# A nanobody against translation initiation factor 2 subunit beta

The target was translation initiation factor 2 subunit beta from a Candidatus Helarchaeota archaeon.

Target sequence: MDDKAYEELLQRAMSKIPKKVFEHSRFKIPTIRLFFEGNKTSILNFKEIADLLNRNPQHIMKFFLRELATRGNYEGNRATFIGRFGQLTLKSLMKRYTDKFVLCQFCHKPETRIIKEGKFLYLQCQACGAKESVKAI

Starting nanobody, numbered sequentially along the chain: QVQLVESGGALVQPGGSLRLSCAASGFTLTTFIQRWYRQAPGKEREWVAGMKPDGSRTSYEDSVKGRFTISRDDARNTVYLQMNSLKPEDTAVYYCNVYNDTDYWGQGTQVTVSS

Backbone model:
């Protein structure tokens, strides 16, 4: 690999990092888009929200199923739950998820990840380096 | 018993200063993240400032950086929020919070910034 090819690889890798991730940004969860069909409620933009939170959609799904005490699945960018759940309930639940599993407990920035060490989970902040325990779902 | 008691909230003029205190009892502050939150009328409670358990680092919400300072007196087991250059938008109930896997909250103290 010559030096020019190597530098182009580095430039492509660097260009894939969103500039807003490295700068101060205002973190805002999009409005939940609901769809009702019979005794089912779907969040149509569930993948978009999971991507903004930088979280595995299945992890968010597990939290929602437990808190709503119901069954459901994640498929085709949407989450579907058995039961009729309104906008306020789901918005509150998403805020609770974010407060527990996304926002740094020290600096309140969303640039975090969940790390598993044995049976324990930790929230690791990439902005400030804080690492705090978090309860498994 | 774990208890947090805030004090120092008052009515002040814009540009004024206040120091809030949060006295902790039933535990030692240095094993928890110390935090301040506030809730303005009609708004959700929002984070304002944080300090690591060992006091080595502090963090602030952008709108209060350079104006507010979180600090601690270990001998008195008390957390402070020094608020300078107060603005009307700082009007809120201010809550002390500590975190170590679990949250503990004070009852809050009212700060009103009005001309």
């Amino acid at each position: 690999m010559d030096d020019k090819a190597y530098e182009e690889l580095l430039q492509r890798a660097m260009s894939k990092i969103p500039k807003k991730v490295f700068e101060h940004s205002r973190f805002k969860i999009p409005t939940i888009r609901l769809f009702f069909e019979g005794n089912k409620t779907s969040i149509l933009n569930f993948k978009e929200i999971a991507d903004l939170l930088n979280r595995n959609p299945q992890h968010i799904m597990k939290f929602f199923l437990r808190e709503l005490a119901t069954r459901g699945n994640y498929e085709g960018n949407r989450a579907t739950f058995i039961g009729r759940f309104g906008q306020l309930t789901l918005k509150s639940l998403m805020k609770r998820y974010t407060d527990k599993f996304v926002l740094c407990q020290f600096c309140h920035k969303p640039e975090t990840r969940i790390i598993k060490e044995g049976k324990f989970l930790y929230l690791q902040c990439q902005a400030c380096g804080a690492k705090e325990s978090v309860k498994a779902i | 018993q774990v208890q947090l008691v805030e004090s120092g909230g008052a009515l002040v003029q814009p540009g004024g200063s206040l120091r809030l205190s949060c006295a902790a009892s039933g535990f030692t502050l240095t094993t928890f993240i110390q935090r301040w939150y506030r809730q303005a009328p009609g708004k959700e409670r929002e984070w304002v400032a944080g300090m690591k358990p060992d006091g080595s680092r502090t963090s602030y919400e952008d709108s209060v950086k350079g104006r507010f300072t979180i600090s601690r007196d270990d001998a008195r087991n008390t957390v402070y929020l020094q608020m300078n250059s107060l603005k009307p938008e700082d009007t809120a109930v201010y809550y002390c919070n500590v975190y170590n896997d679990t949250d503990y909250w004070g009852q809050g103290t009212q700060v009103t910034v009005s001309s």

All structures and changes in binding described here were predicted by computation, and none was observed in an experiment.

## CDR1 and CDR2 at target Q105 and F106

The first mutant, R35T in CDR1, was predicted to be damaging relative to the starting design, which served as the parent. The binder's R35 had formed hydrogen bonds with target Q105, including its backbone. Threonine can also form hydrogen bonds, but it was probably too short to span the same distance. The mutant could not be placed reliably on the target, and arginine was retained.

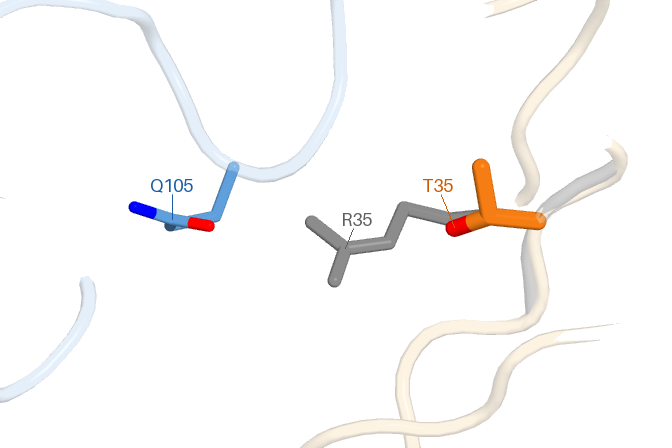
R35T is overlaid on the parent's pose near target Q105, with the old side chain in gray, the new one in orange and the target in blue. These views use one predicted model apiece and draw its polar contacts as dashes; the text goes by what most predictions agree on, which may be fewer bonds.

S59V, in CDR2, came out behind the parent in the prediction. The binder's S59 had rested against target F106 and C107 while hydrogen bonding to the backbone of F106. Valine has no hydroxyl for that bond and adds a branch close to the main chain. Either feature might have mattered, but no dependable complex emerged to distinguish them, and the mutation was dropped.

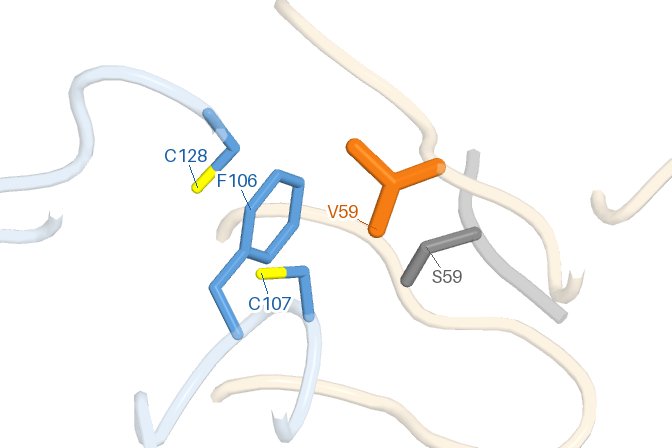
S59V is shown with target F106, C107 and C128.

## CDR3 along target S133

The CDR3 mutant D101S+T102V was predicted to be advantageous and became the new parent. The binder's D101 had only grazed target S133 and K135, whereas S101 formed a hydrogen bond with S133. At the next binder position, threonine had made no lasting contact, and valine just brushed target K135. A small hydroxyl side chain suits pairing with another serine, so the new bond was a plausible source of the gain, although neither mutation was tested alone.

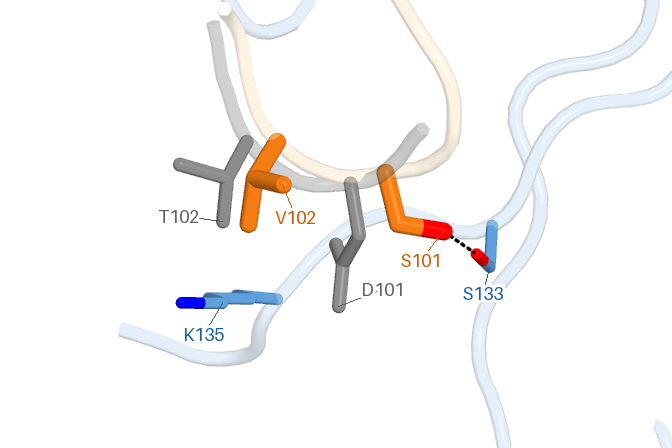
D101S+T102V is shown beside target S133 and K135.

Y99S, in the same loop, came out far behind this parent in the prediction. The binder's Y99 had lain against target Q105 and hydrogen bonded to the backbone of target S133, linking two stretches of the target chain. Serine kept a hydroxyl but lacked the ring that supplied both surface and reach, so it presumably could fill neither role. Its binding mode was left uncertain, and tyrosine stayed.

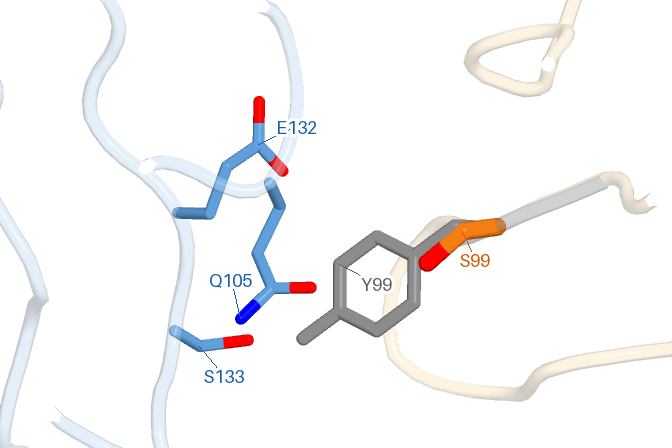
Y99S is laid onto the parent's pose among target Q105, E132 and S133.

## The surface around target Q105, F106 and C107

In CDR1, I33G+R35Q was predicted to be severely damaging. The parent's I33 had fitted against target Q105, F106 and E132, while its R35 hydrogen bonded to Q105. Glycine removed the nonpolar side chain altogether, and glutamine offered a shorter, uncharged substitute for arginine. With no trustworthy structure for the mutant, the loss could not be divided between the mutations, and neither was kept.

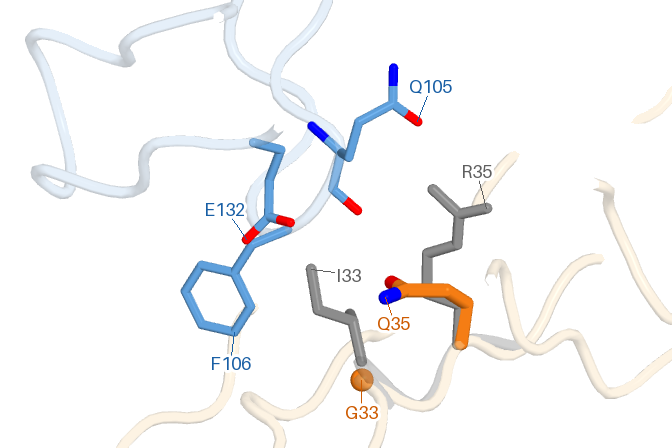
I33G+R35Q is superimposed on the parent's pose with target Q105, F106 and E132.

The prediction put Y99E, in CDR3, far behind the parent, which was retained. Glutamate reaches farther than serine, but it has no flat ring to lay against target Q105 and cannot ordinarily donate a hydrogen bond to the backbone of target S133. Again no clear binding mode was found. The large loss with both replacements suggested that the position needed more than a polar group, probably the shape of tyrosine as well.

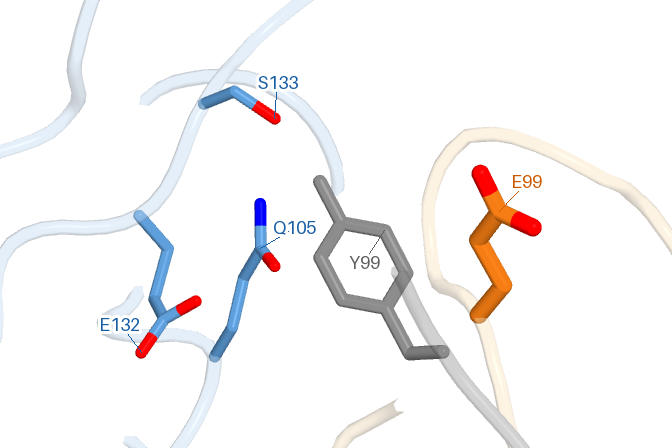
Y99E is shown with target Q105, E132 and S133.

K52F+R57Y, in CDR2, was predicted to be highly damaging and was set aside. The binder's K52 and R57 had both leaned on target F106, and R57 had also hydrogen bonded to the backbone of target C128. Aromatic rings often pair well with phenylalanine, yet this mutant gave no convincing complex. Flexible chains may have fitted around the target ring better than rigid ones, or the lost positive charges may have mattered.

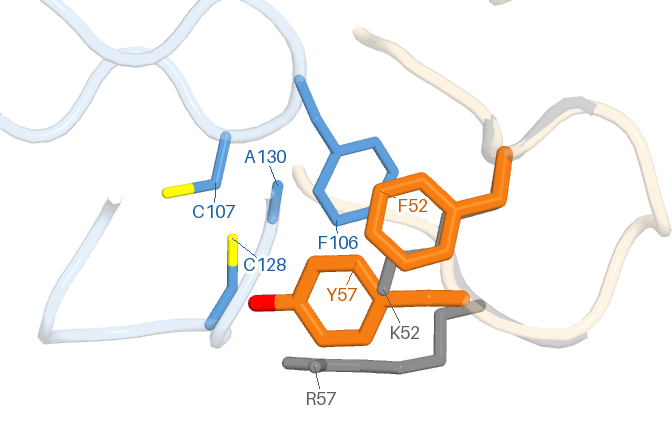
K52F+R57Y is overlaid on the parent's pose near target F106, C107, C128 and A130.

S59E+V102P, spanning CDR2 and CDR3, was predicted to be tolerated, finishing about level with the parent. The binder's E59 still lay against target F106 and C107 but lacked the backbone hydrogen bond made by serine. P102 gave up the glancing contact with target K135, and the neighbouring binder residue S101 lost its bond to target S133. The contacts did not explain why these losses carried no evident cost. The parent was unchanged.

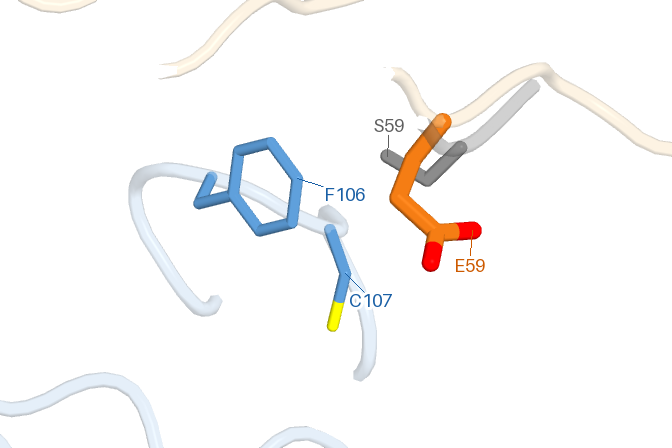
The S59E mutation is shown against target F106 and C107.

With R35A, in CDR1, the nanobody came out far behind in the prediction. A methyl side chain could not reproduce the hydrogen bonds from arginine to target Q105, and the mutant had no well-defined position on the target. Together with R35T, this single mutation suggested that binder position 35 needed a long hydrogen bond donor. Arginine again stayed.

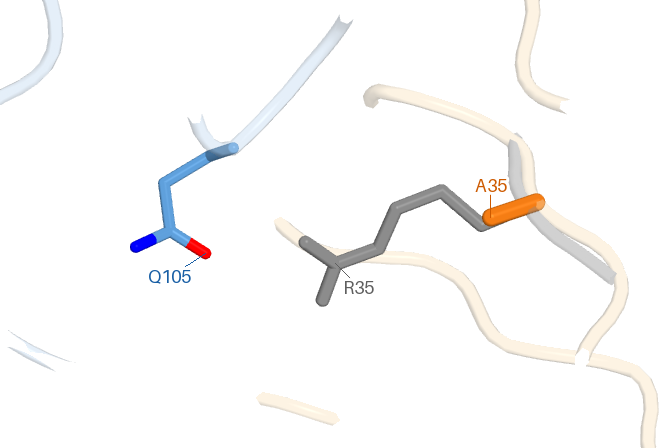
R35A is placed on the parent's pose beside target Q105.

S59K, in CDR2, was predicted to be strongly damaging and was discarded. No reliable structure showed what became of the contacts that serine had made with target F106 and C107. Size and the missing hydroxyl seemed insufficient explanations, since glutamate had been tolerated here, albeit alongside V102P. A positive charge may have been unwelcome in a binder loop that already carried K52 and R57.

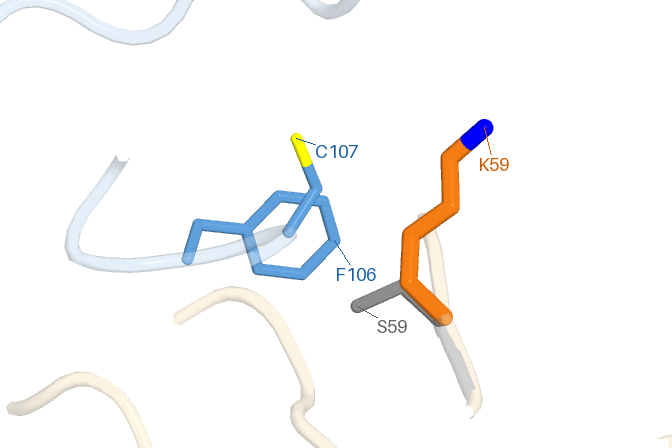
S59K is laid onto the parent's pose with target F106 and C107.

## CDR3 near target K135

V102D came out ahead in the prediction and was carried forward, giving a parent with S101 and D102. Where valine had only skimmed target K135, aspartate settled against it and formed a salt bridge. Because this was a single mutation, the gain could be assigned to binder position 102. The likely reason was that a carboxylate complemented the positive charge of the lysine, which threonine, valine and proline could not do.

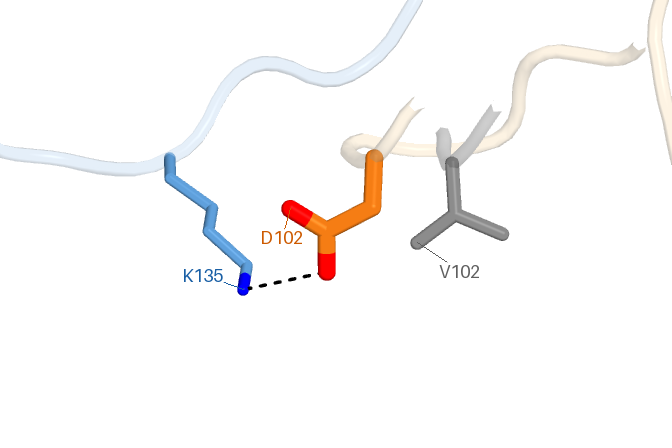
V102D is shown next to target K135.

## CDR1 and CDR2 across target Q105 to C107, C128 and E132

R35L+G50D, in CDR1 and CDR2, was predicted to be severely damaging, and the parent stood. Leucine could not replace the hydrogen bonds from the binder's R35 to target Q105. The binder's G50 had been in faint contact with target F106, so aspartate may have pushed bulk and charge toward a nonpolar ring. The modelled complex was too uncertain to confirm this, and the loss of arginine alone might have accounted for the result.

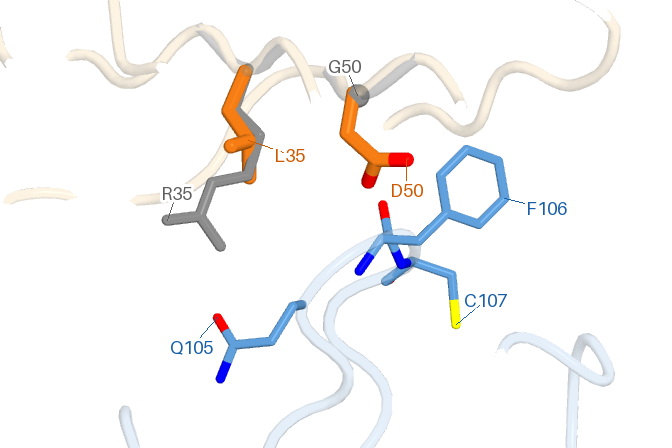
R35L+G50D is superimposed on the parent's pose near target Q105, F106 and C107.

S59W, in CDR2, came out behind in the prediction and was not adopted. Tryptophan covered target F106 and C107 and extended to C128, but it gave up the hydrogen bond to the F106 backbone. Elsewhere, the binder's R57 no longer rested on target F106, and its Y99 lost the bond to the backbone of target S133. A new salt bridge from framework residue E44 of the binder to target K91 did not make up the difference. The large ring appeared to gain local contact by disturbing other parts of the interface.

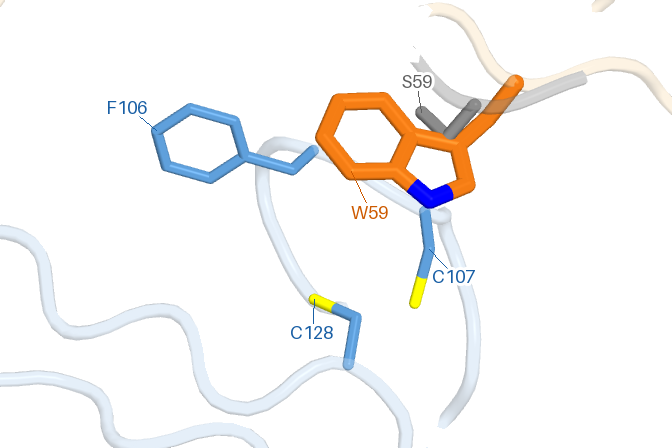
S59W is shown with target F106, C107 and C128.

The CDR1 pair I33L+R35K was predicted to be advantageous, and this mutant became the parent. The binder's L33 met target Q105, F106 and E132, just as isoleucine had. Its K35 still hydrogen bonded to target Q105, though no longer to the backbone. Beyond the mutated sites, the binder's D102 gained a salt bridge with target K100, while its S59 lost contact with target C107.

Among the replacements tried for R35, only lysine preserved both length and positive charge, which may explain why it was accommodated. A small shift in the fit could have allowed the new salt bridge, but neither mutation could be credited separately.

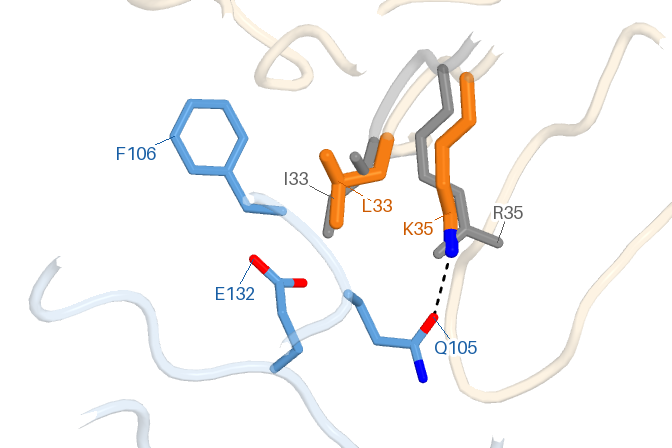
I33L+R35K is shown among target Q105, F106 and E132.

K52Q+R57M, in CDR2, came out far behind in the prediction and was rejected. In this parent, K52 and R57 both lay against target F106, and K52 also formed a salt bridge with target E132. Glutamine and methionine maintained contact with F106, but that bridge disappeared, while another arose between the binder's E46 and target R26. Touching the ring was apparently not enough. As in K52F+R57Y, both positive charges had been removed, suggesting a shared cause.

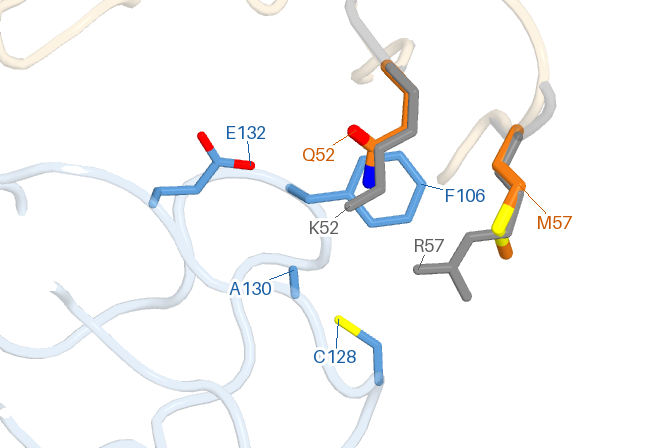
K52Q+R57M is shown with target F106, C128, A130 and E132.

## CDR2 and CDR3 at target F106 and S133

R57K+S101A was predicted to be tolerated, with essentially no change, and did not replace the parent. The binder's K57 lay against target F106 as arginine had, and A101 stayed in contact with target S133 without the hydrogen bond. The salt bridge from the binder's K52 to target E132 was also lost. Neither interaction therefore seemed indispensable, which weakened the case that the S101 bond alone explained the earlier CDR3 gain. It also suggested that positive charge at binder positions 52 and 57 mattered more than that particular bridge.

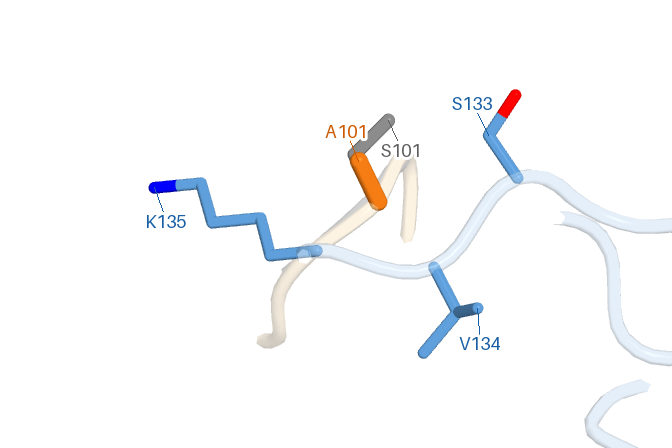
The S101A mutation is shown beside target S133, V134 and K135.

## The interface as a whole

The best design carried I33L+R35K+D101S+T102D, with position 102 having passed through valine. It came out far ahead of the starting nanobody in the prediction, and its interface was modelled with confidence.

Final sequence: QVQLVESGGALVQPGGSLRLSCAASGFTLTTFLQKWYRQAPGKEREWVAGMKPDGSRTSYEDSVKGRFTISRDDARNTVYLQMNSLKPEDTAVYYCNVYNSDDYWGQGTQVTVSS

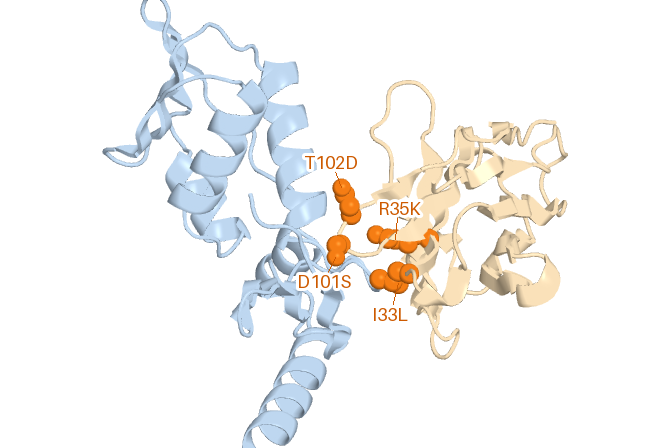
The whole final complex is shown with the target in pale blue, the binder in pale orange and the side chains that differ from the start as orange spheres.

The predictions favored a binder gathered around target Q105 and F106. For Q105, that meant a branched nonpolar residue at binder position 33, a long, positively charged donor at 35 and tyrosine at 99, with L33 and K35 the best pairing tried. For F106, it meant flexible, positively charged residues at binder positions 52 and 57 and serine at 59, although glutamate there was tolerated in a double mutant. In CDR3, the predictions favored a small residue at 101 beside target S133 and aspartate at 102 facing target K100 and K135. The binder's framework also took part, with E44 against target K95 and W47 against target C107 and H108, but these positions were never varied.

The changes to avoid, according to the predictions, were short or uncharged residues at binder position 35, serine or glutamate at 99, removal of both positive charges at 52 and 57, and valine, lysine or tryptophan at 59. Glycine at 33 and aspartate at 50 remained suspect, having appeared only alongside the loss of R35. Overall, the predictions favored conserving side-chain chemistry around target Q105 and F106 while placing a negative charge within reach of target K100 and K135.